Substitutions in a nanobody modelled against the cysteine protease Prp

The target is the ribosomal processing cysteine protease Prp from an unclassified Oscillospiraceae bacterium, and the sequence used may represent a single domain. The site considered here spans a helix, a β-strand and neighbouring loops. The binder is a nanobody with three binding loops, CDR1, CDR2 and CDR3.

Target sequence: MIRATVYRRTADQSFKGLRILGHAGYEQYGKDIVCAGVSALVVNLVNAIEQLTDDPIVVQTDEAQGLIEFKFCRQAGHDATLLMQACIMGLEAIQQEHSDYIRLLFKEV

Starting nanobody sequence: QVQLVESGGGLVQAEGSLRLSCLVSGDIEGNNNMGWYRQAPGKQREFVARITVLGLTLYADSVRGRFTISKDNSKKTLYLQMGSLQPEDTAVYYCRLRAVDDYWGQGTQVTVSS

The two are predicted to dock like this:
């Protein structure tokens, strides 16, 4: 099971970051496409924020745990927010098709 | 406290090669975006190459195919392998690390003679 957590600021619901943790599992149908899809979306999000916006982020990874986590150093601007929304839309679509392999959660912090 | 120290600059003939290093000292949480910039006399500092936290490499058009950026996280070192050097590559080369704050090294001089 992949756990995707979107961090939001309590005061205004702005995005503070994203964490992906875990692996889709070993089983047959859909597992490879879920791992690949989630990885592509999140890796692209991190790279796009770094290349297309001026919003600094801190990133942590751990291959053994299937961990990718990033947090905005300051409040995200418009472009980074739009990139987050696009990534979340993709993760929601994957969850609808493959709910056995991914869970998307929102956490206020 | 974070410091960046560049090395490996010098004088080289056209078509020659150099490898620049940037040692990161101090504690920085997580992996960070790093890059190389350069400034020729009388010109603005310009982007040369960047490597993202997740390993995507990007290059200025003027150096694409000739320069290679890489990093070794275990040694806390960023590299720039410069090949096919031309006199137009003459500049002070700066290492940059972008985190909460922007960190820059002091620069290392690269001079390419014709």
């Amino acid at each position: 099971m992949i756990r995707a957590t979107v961090y939001r600021r309590t005061a205004d619901q702005s995005f503070k970051g994203l964490r992906i943790l875990g692996h889709a599992g070993y089983e047959q149908y859909g597992k490879d496409i879920v791992c690949a899809g989630v990885s592509a979306l999140v890796v692209n999000l991190v790279n796009a924020i770094e290349q297309l916006t001026d919003d600094p982020i801190v990133v942590q990874t751990d291959e053994a745990q299937g961990l990718i986590e990033f947090k905005f150093c300051r409040q995200a601007g418009h472009d980074a927010t739009l990139l987050m929304q696009a990534c979340i839309m993709g993760l929601e679509a994957i969850q609808q098709e493959h709910s056995d392999y991914i869970r998307l959660l929102f956490k206020e912090v | 406290q974070v410091q960046l120290v560049e090395s490996g600059g010098g004088l080289v003939q056209a078509e020659g090669s150099l490898r620049l290093s940037c040692l990161v000292s101090g504690d920085i949480e997580g992996n960070n975006n790093m890059g190389w910039y350069r400034q020729a006399p009388g010109k603005q500092r310009e982007f040369v190459a960047r490597i993202t936290v997740l390993g995507l490499t990007l290059y200025a058009d003027s150096v694409r195919g000739r320069f290679t950026i890489s990093k070794d996280n275990s040694k806390k070192t960023l590299y720039l392998q410069m090949g096919s050097l031309q006199p137009e590559d003459t500049a002070v080369y700066y290492c940059r690390l972008r985190a909460v704050d922007d960190y820059w090294g002091q620069g290392t001089q690269v001079t390419v003679s014709s």

Residues are numbered sequentially along each chain, not by an antibody scheme. On the target, the helix contributes V43, V46, N47 and I49 to Q51, the strand I57 to T61, and the loops T53 to P56, C73 and R74. All structures are models, and every binding outcome is a prediction drawn from them rather than a measurement.

Each mutant is compared with the template, the best design up to that point. Target residues are labelled as such, and all others belong to the nanobody. The first template is the starting sequence, which has no reliably modelled binding orientation.

V100E, in CDR3, leaves predicted affinity about the same. Neither the valine nor the acidic glutamate gives a well-defined complex, so there are no contacts to compare. The template is unchanged.

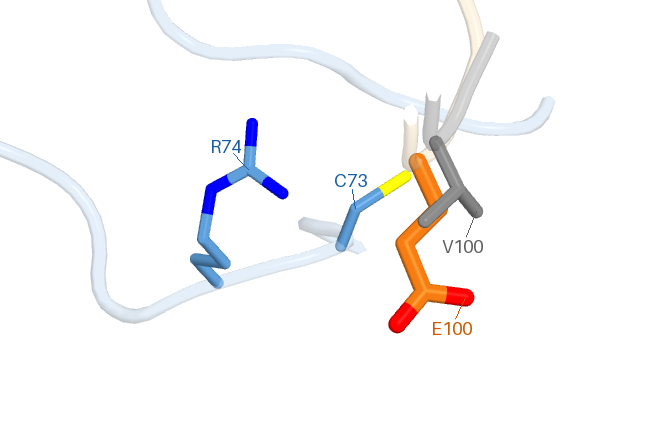
V100E is shown with target C73 and R74, with the old side chain in gray, the new one in orange and target residues in blue. Each close-up shows one of several predicted models, with close polar atoms joined by dashes; the text counts only contacts that most of the models share.

With V53S, in CDR2, the nanobody is predicted to bind far more tightly. A defined complex now appears, in which S53 hydrogen-bonds to target E50 through both backbone and side chain and rests against target V59. A small hydroxyl group probably satisfies the glutamate in a way that valine cannot. This mutant becomes the template.

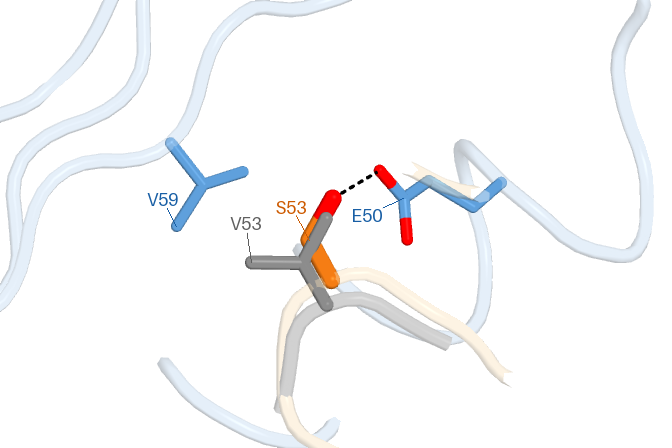
V53S is shown with target E50 and V59.

Predicted affinity is higher with N33L, in CDR1. Leucine lies against target E50, as asparagine did, and the contact changes occur elsewhere. R98 gains a salt bridge to target D54 and hydrogen bonds to the backbone of target E50 and T53. It gives up its bond to the backbone of target D54, and N31 loses one to target T61. Leucine may suit the nonpolar stem of the glutamate and help position R98. N33L is carried forward.

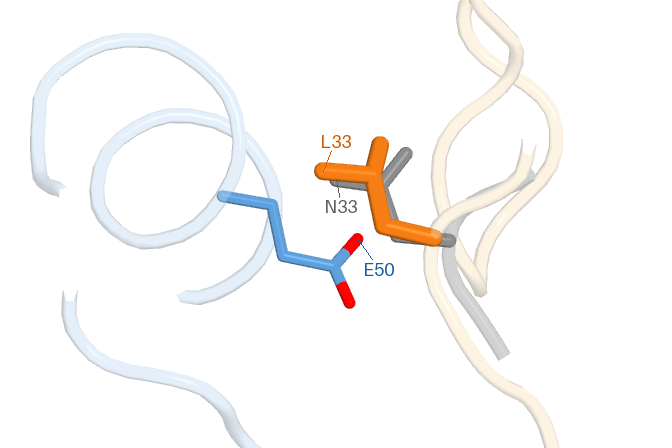
N33L is shown with target E50.

D102P makes little difference to predicted affinity. Neither residue at this CDR3 position touches the target consistently, which probably explains why trading a charge for a rigid ring is tolerated. The template keeps D102.

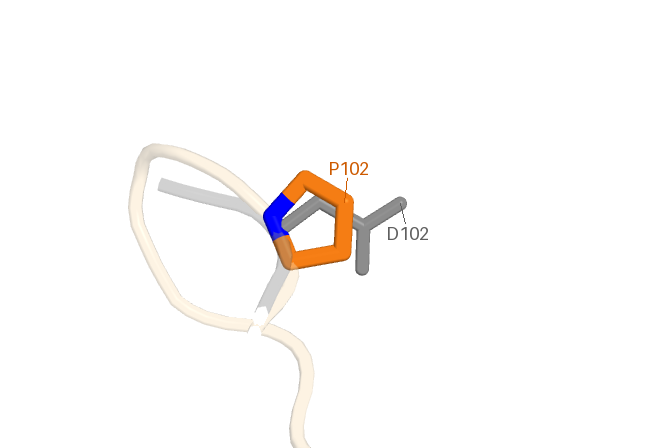
D102P is shown with no target residue near enough to be drawn.

The CDR3 mutant R98H is predicted to bind about as tightly as the template. Histidine loses the salt bridge and the arginine's hydrogen bonds, but bonds to the backbone of target D54 and lies against target D54 and P56. N32 also gains a hydrogen bond to the backbone of target I57, and the L33 backbone gains one to target E50. The gains appear to offset the losses, and R98 is retained.

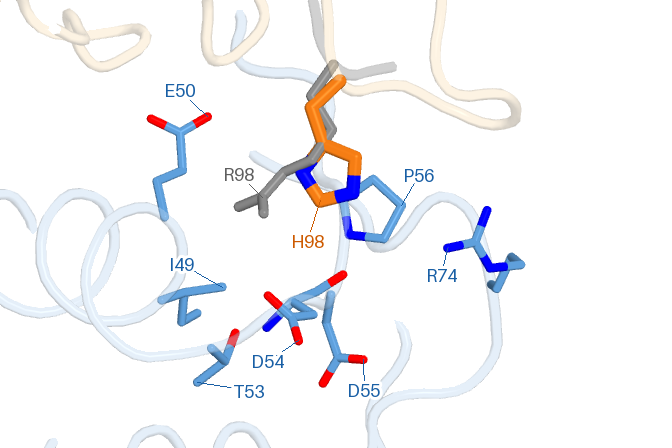
R98H is shown with target I49, E50, T53, D54, D55, P56 and R74.

The reversion S53V is predicted to bind more weakly. Valine keeps the backbone hydrogen bond to target E50 and touches target E50 and V59, but it has no hydroxyl for the side-chain bond. The backbone pairing between N31 and target V59 also disappears. Serine thus still matters with L33 present, and it stays.

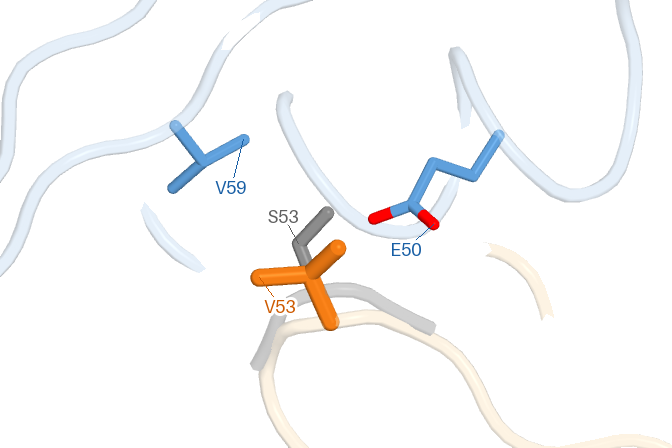
S53V is shown with target E50 and V59.

L54F, in CDR2, has no clear effect on predicted affinity. Leucine contacts target V43 and V46 on the helix, and phenylalanine reaches further to target V59, T61 and I68. R50 gains a hydrogen bond to the backbone of target Q51, and the L56 backbone also bonds to that residue. This largely hydrophobic patch accepts the ring, but the contacts do not explain why nothing is gained. L54 is kept.

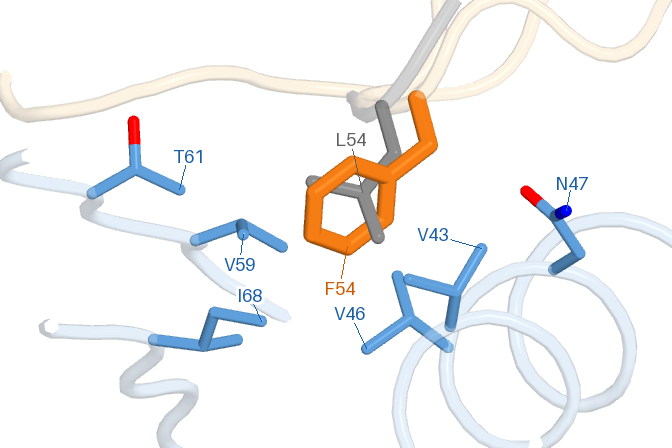
L54F is shown with target V43, V46, N47, V59, T61 and I68.

Combining L33R with R98K lowers predicted affinity. R33 takes over the salt bridge to target D54 and the hydrogen bond to the backbone of target E50, while K98 merely touches target D54. V100 gains contact with target P56, but N31 loses its backbone pairing with target V59. Relocating the arginine does not appear to reproduce the original arrangement, although the two effects cannot be separated. Neither substitution is adopted.

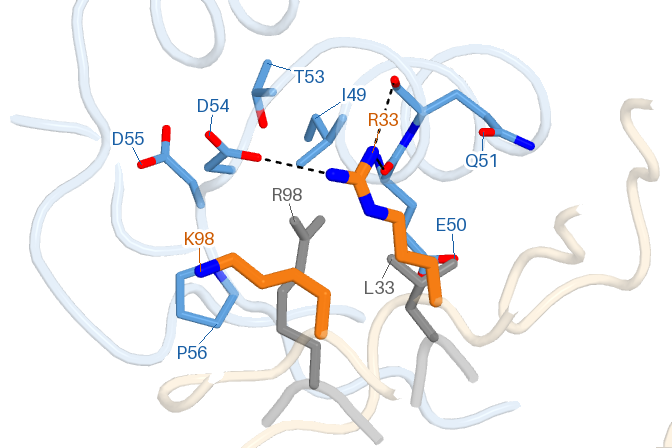
L33R and R98K are shown with target I49, E50, Q51, T53, D54, D55 and P56.

Predicted affinity is essentially unchanged by L58R, in CDR2. Arginine lies against target Q51 as leucine does, and the L56 backbone gains a hydrogen bond to the same glutamine. The new charge finds no partner, so the arginine's hydrocarbon stem probably just stands in for leucine. The template stays as it is.

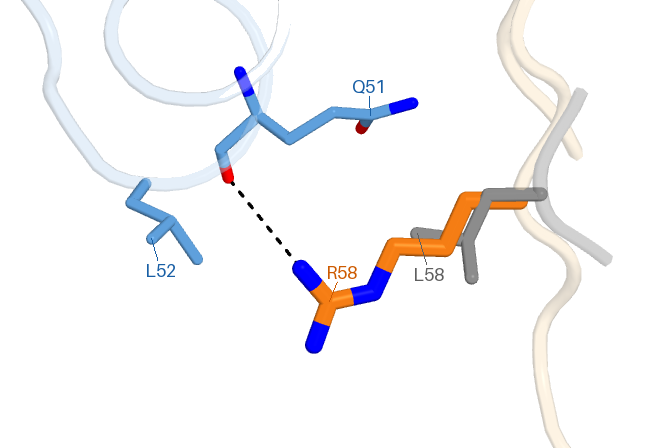
L58R is shown with target Q51 and L52.

S53F is predicted to bind more weakly. Phenylalanine retains the backbone bond to target E50 and the contact with target V59, but not the side-chain hydrogen bond. The N31 backbone pairing shifts from target V59 to target I57, L33 loses contact with target E50, and R98 no longer lies against target D54. A new bond from the L56 backbone to target Q51 does not compensate. The bulky ring seems to displace neighbouring loops, and S53 is retained.

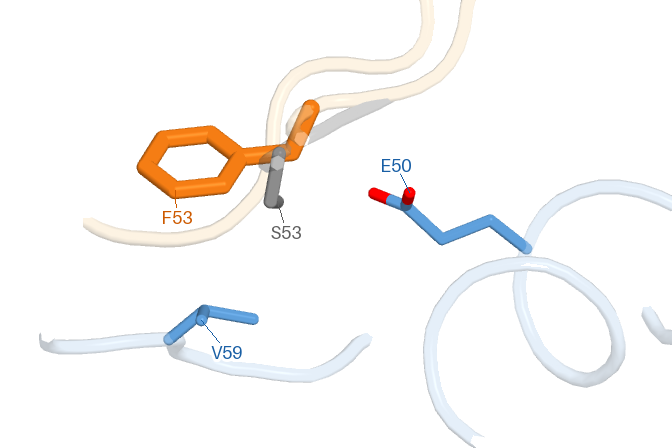
S53F is shown with target E50 and V59.

For G30L together with L54I, predicted affinity is much lower. In CDR1, G30 grazes target V58, V59 and Q60, whereas L30 makes no consistent contact. I54 keeps target V43 and V46 and adds target N47, while N31 and N32 gain hydrogen bonds to the backbone of target V59 and I57, respectively. These contacts do not account for the large drop. Lost glycine flexibility or the branching of isoleucine could be responsible, and both substitutions are discarded.

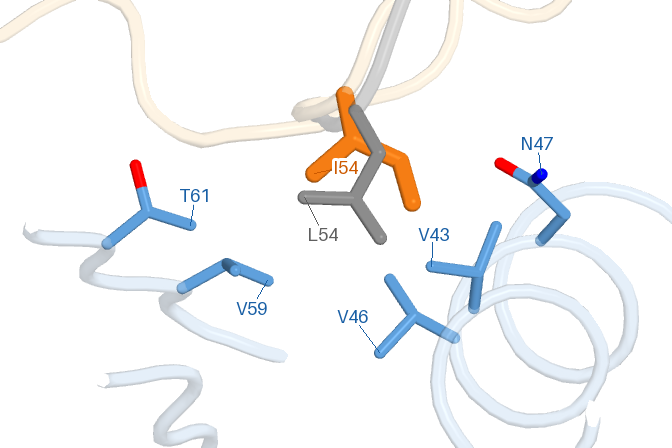
L54I is shown with target V43, V46, N47, V59 and T61.

The L54Y mutant is predicted to bind far more weakly. The model no longer places the nanobody reliably, so nothing can be said to replace the leucine's contacts with target V43 and V46. Since phenylalanine is tolerated, the likely cause is the added hydroxyl, which would be costly to bury among nonpolar side chains. The template keeps L54.

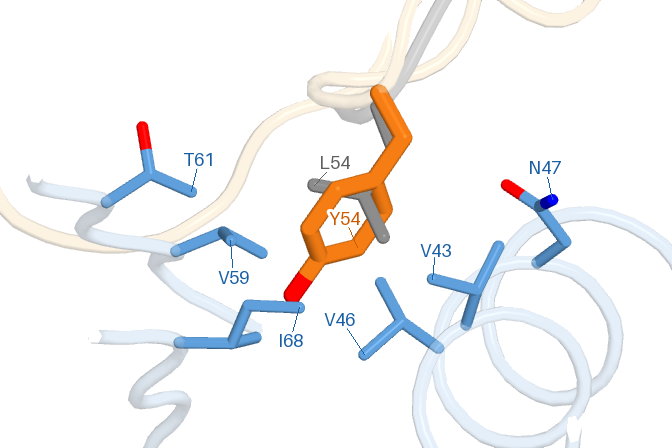
L54Y, laid onto the template's pose, is shown with target V43, V46, N47, V59, T61 and I68.

L33Y gives lower predicted affinity. Tyrosine still lies against target E50, but R98 loses its hydrogen bond to the backbone of target T53 and its close packing with target D54. The larger ring may crowd the arginine, again suggesting that positions 33 and 98 are coupled. L33 remains.

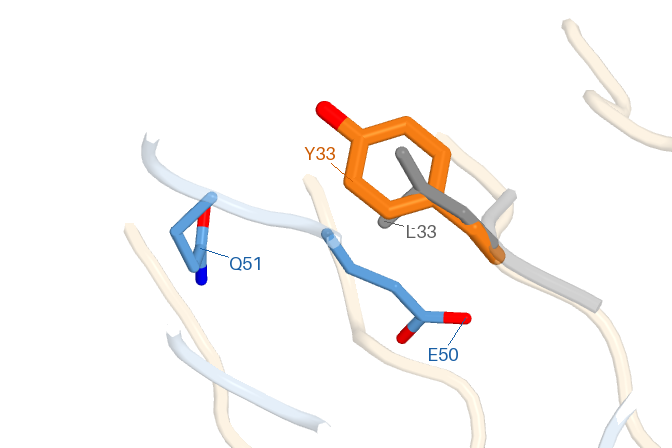
L33Y is shown with target E50 and Q51.

The CDR1 double mutant N31F with L33F is predicted to bind more weakly. F31 loses the backbone pairing with target V59 and only brushes target I57 and V58. F33 makes just marginal contact with target E50, and L58 loses contact with target Q51. The rings seem to prevent close approach, though either could be the cause. Neither is kept.

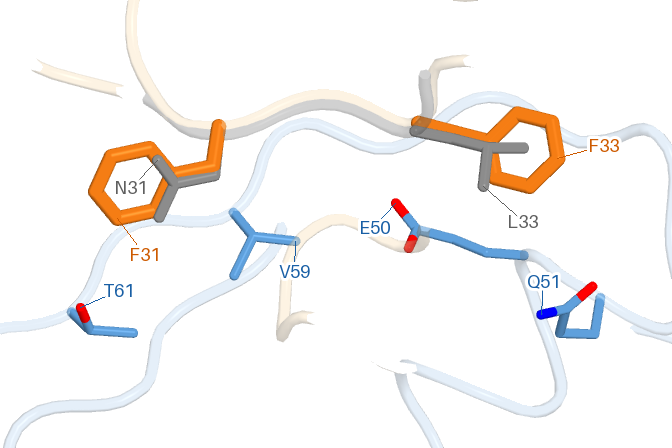
N31F and L33F are shown with target E50, Q51, V59 and T61.

With L56I, in CDR2, predicted affinity is lower. Both isomers lie against target N47, so the contacts offer no explanation. Branching next to the backbone may suit this loop less well, and the template retains leucine.

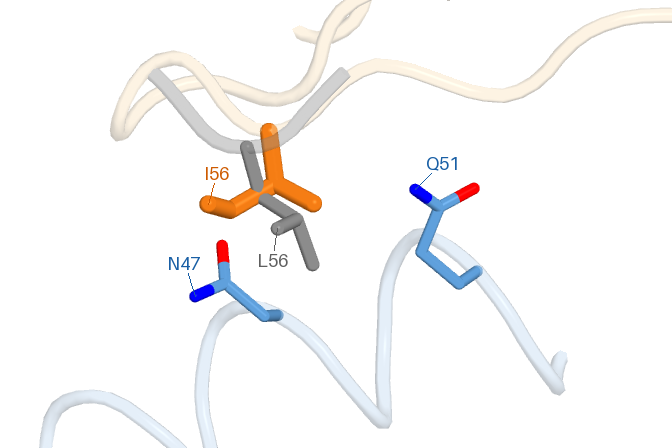
L56I is shown with target N47 and Q51.

L33E is predicted to weaken binding. The glutamate hydrogen-bonds to target Q51, and N31 regains its bond to target T61, but a negative charge now sits beside target E50, where leucine made neutral contact. T52 loses contact with target E50, and the salt bridge from R98 to target D54 breaks. Charge repulsion is the likely cause, and the substitution is dropped.

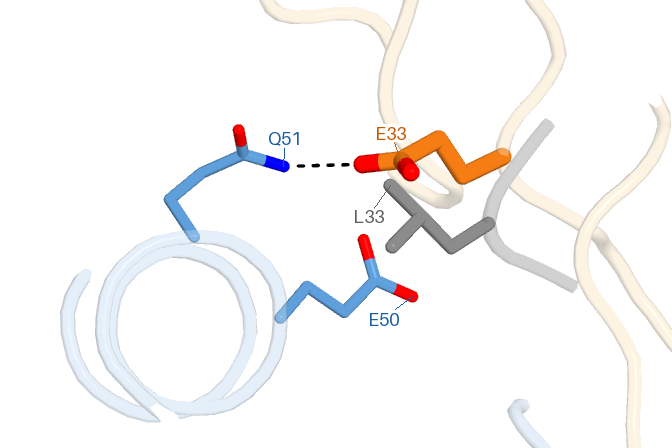
L33E is shown with target E50 and Q51.

R98S combined with A99I, both in CDR3, gives much lower predicted affinity. Serine makes no consistent contact, so the salt bridge and hydrogen bonds of R98 all vanish. I99, like alanine, only skims target P56 and C73, and it adds a faint contact with target R74. Unlike histidine, serine may be too short to reach the target loop, but a cost from A99I cannot be excluded. The template is unchanged.

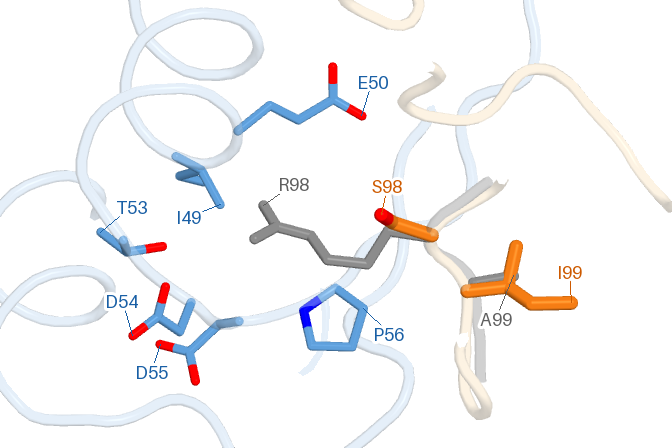
R98S and A99I are shown with target I49, E50, T53, D54, D55 and P56.

Paired with R98K, S53Q is predicted to bind far more weakly. Glutamine preserves the hydrogen bonds to target E50 and the contact with target V59, and adds a bond to the backbone of target I57. R50 also gains contact with target Q51. However, K98 lacks the arginine's salt bridge and hydrogen bonds, N31 loses its pairing with target V59, and L33 leaves target E50. Hydrogen bonding from position 53 may not suffice when the side chain is long, although the lysine could also explain the drop. Neither is adopted.

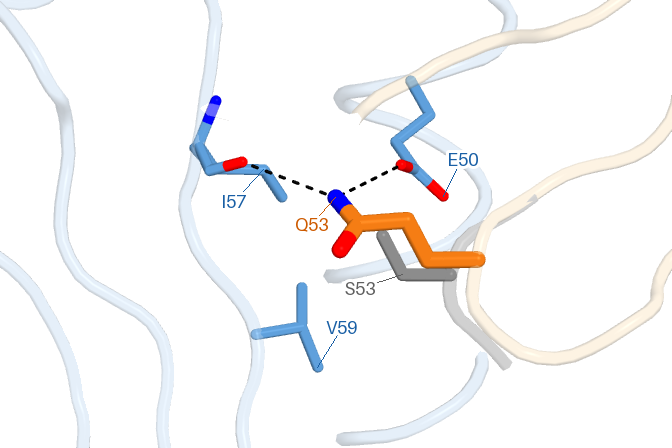
S53Q is shown with target E50, I57 and V59.

Predicted affinity is higher when N31L and N32M are introduced together in CDR1. L31 keeps the backbone pairing with target V59 and adds side-chain contact with it. M32 settles against target V58, whereas N32 only brushed target E50, I57 and V58. The L33 backbone also gains a hydrogen bond to target E50. Flexible nonpolar side chains plausibly suit the strand's valines, though the gain cannot be assigned to either substitution alone. This mutant becomes the template.

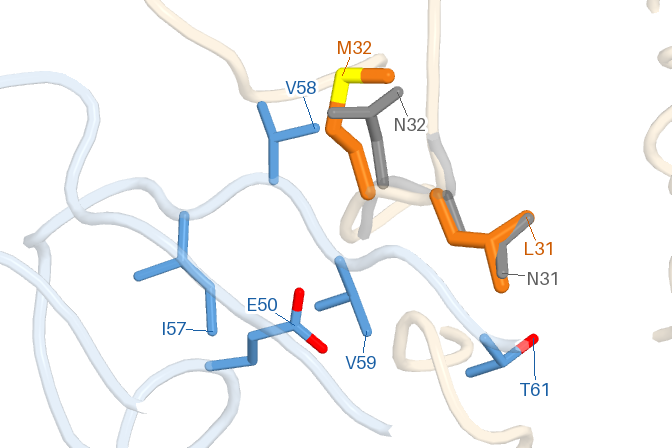
N31L and N32M are shown with target E50, I57, V58, V59 and T61.

The best design overall carries N31L, N32M, N33L and V53S. It is predicted to bind far more tightly than the starting nanobody, and its interface is modelled with confidence.

Final nanobody sequence: QVQLVESGGGLVQAEGSLRLSCLVSGDIEGLMLMGWYRQAPGKQREFVARITSLGLTLYADSVRGRFTISKDNSKKTLYLQMGSLQPEDTAVYYCRLRAVDDYWGQGTQVTVSS

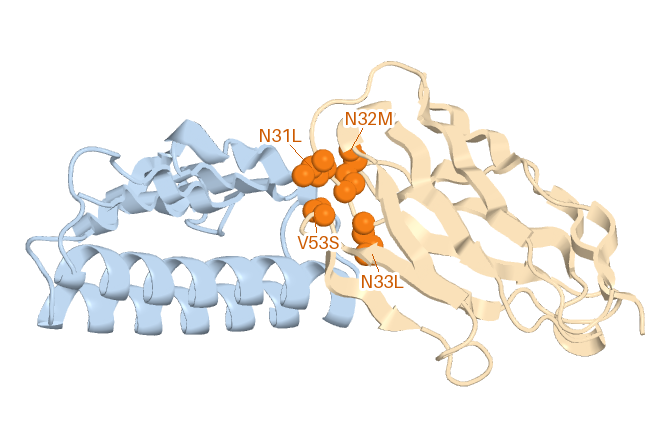
The final complex is shown with the target in pale blue, the nanobody in pale orange and the side chains that differ from the start as orange spheres.

The predictions favor a binder organized around target E50, with a small hydrogen-bonding serine at position 53 and leucine at 33. Valine and phenylalanine at 53 fare worse, as do asparagine, tyrosine and glutamate at 33. Along the target strand, the models favor backbone pairing with target V59, supported by the nonpolar pair L31 and M32.

On the helix, the predictions favor leucine or phenylalanine at 54 against target V43 and V46, and strongly disfavor tyrosine. Leucine is preferred to isoleucine at 56 beside target N47, while position 58 accepts leucine or arginine. R50 and T52 hydrogen-bond to target Q51 and N47, respectively, and V100 contacts target C73 and R74, though the importance of these contacts is untested.

At the loop around target D54, the models favor arginine or histidine at 98. Lysine and serine there appear only in double mutants, all with lower predicted affinity. Overall, the predictions argue against added negative charge beside target E50, bulky rings at 33 and 53, and a polar group in the hydrophobic patch that holds position 54.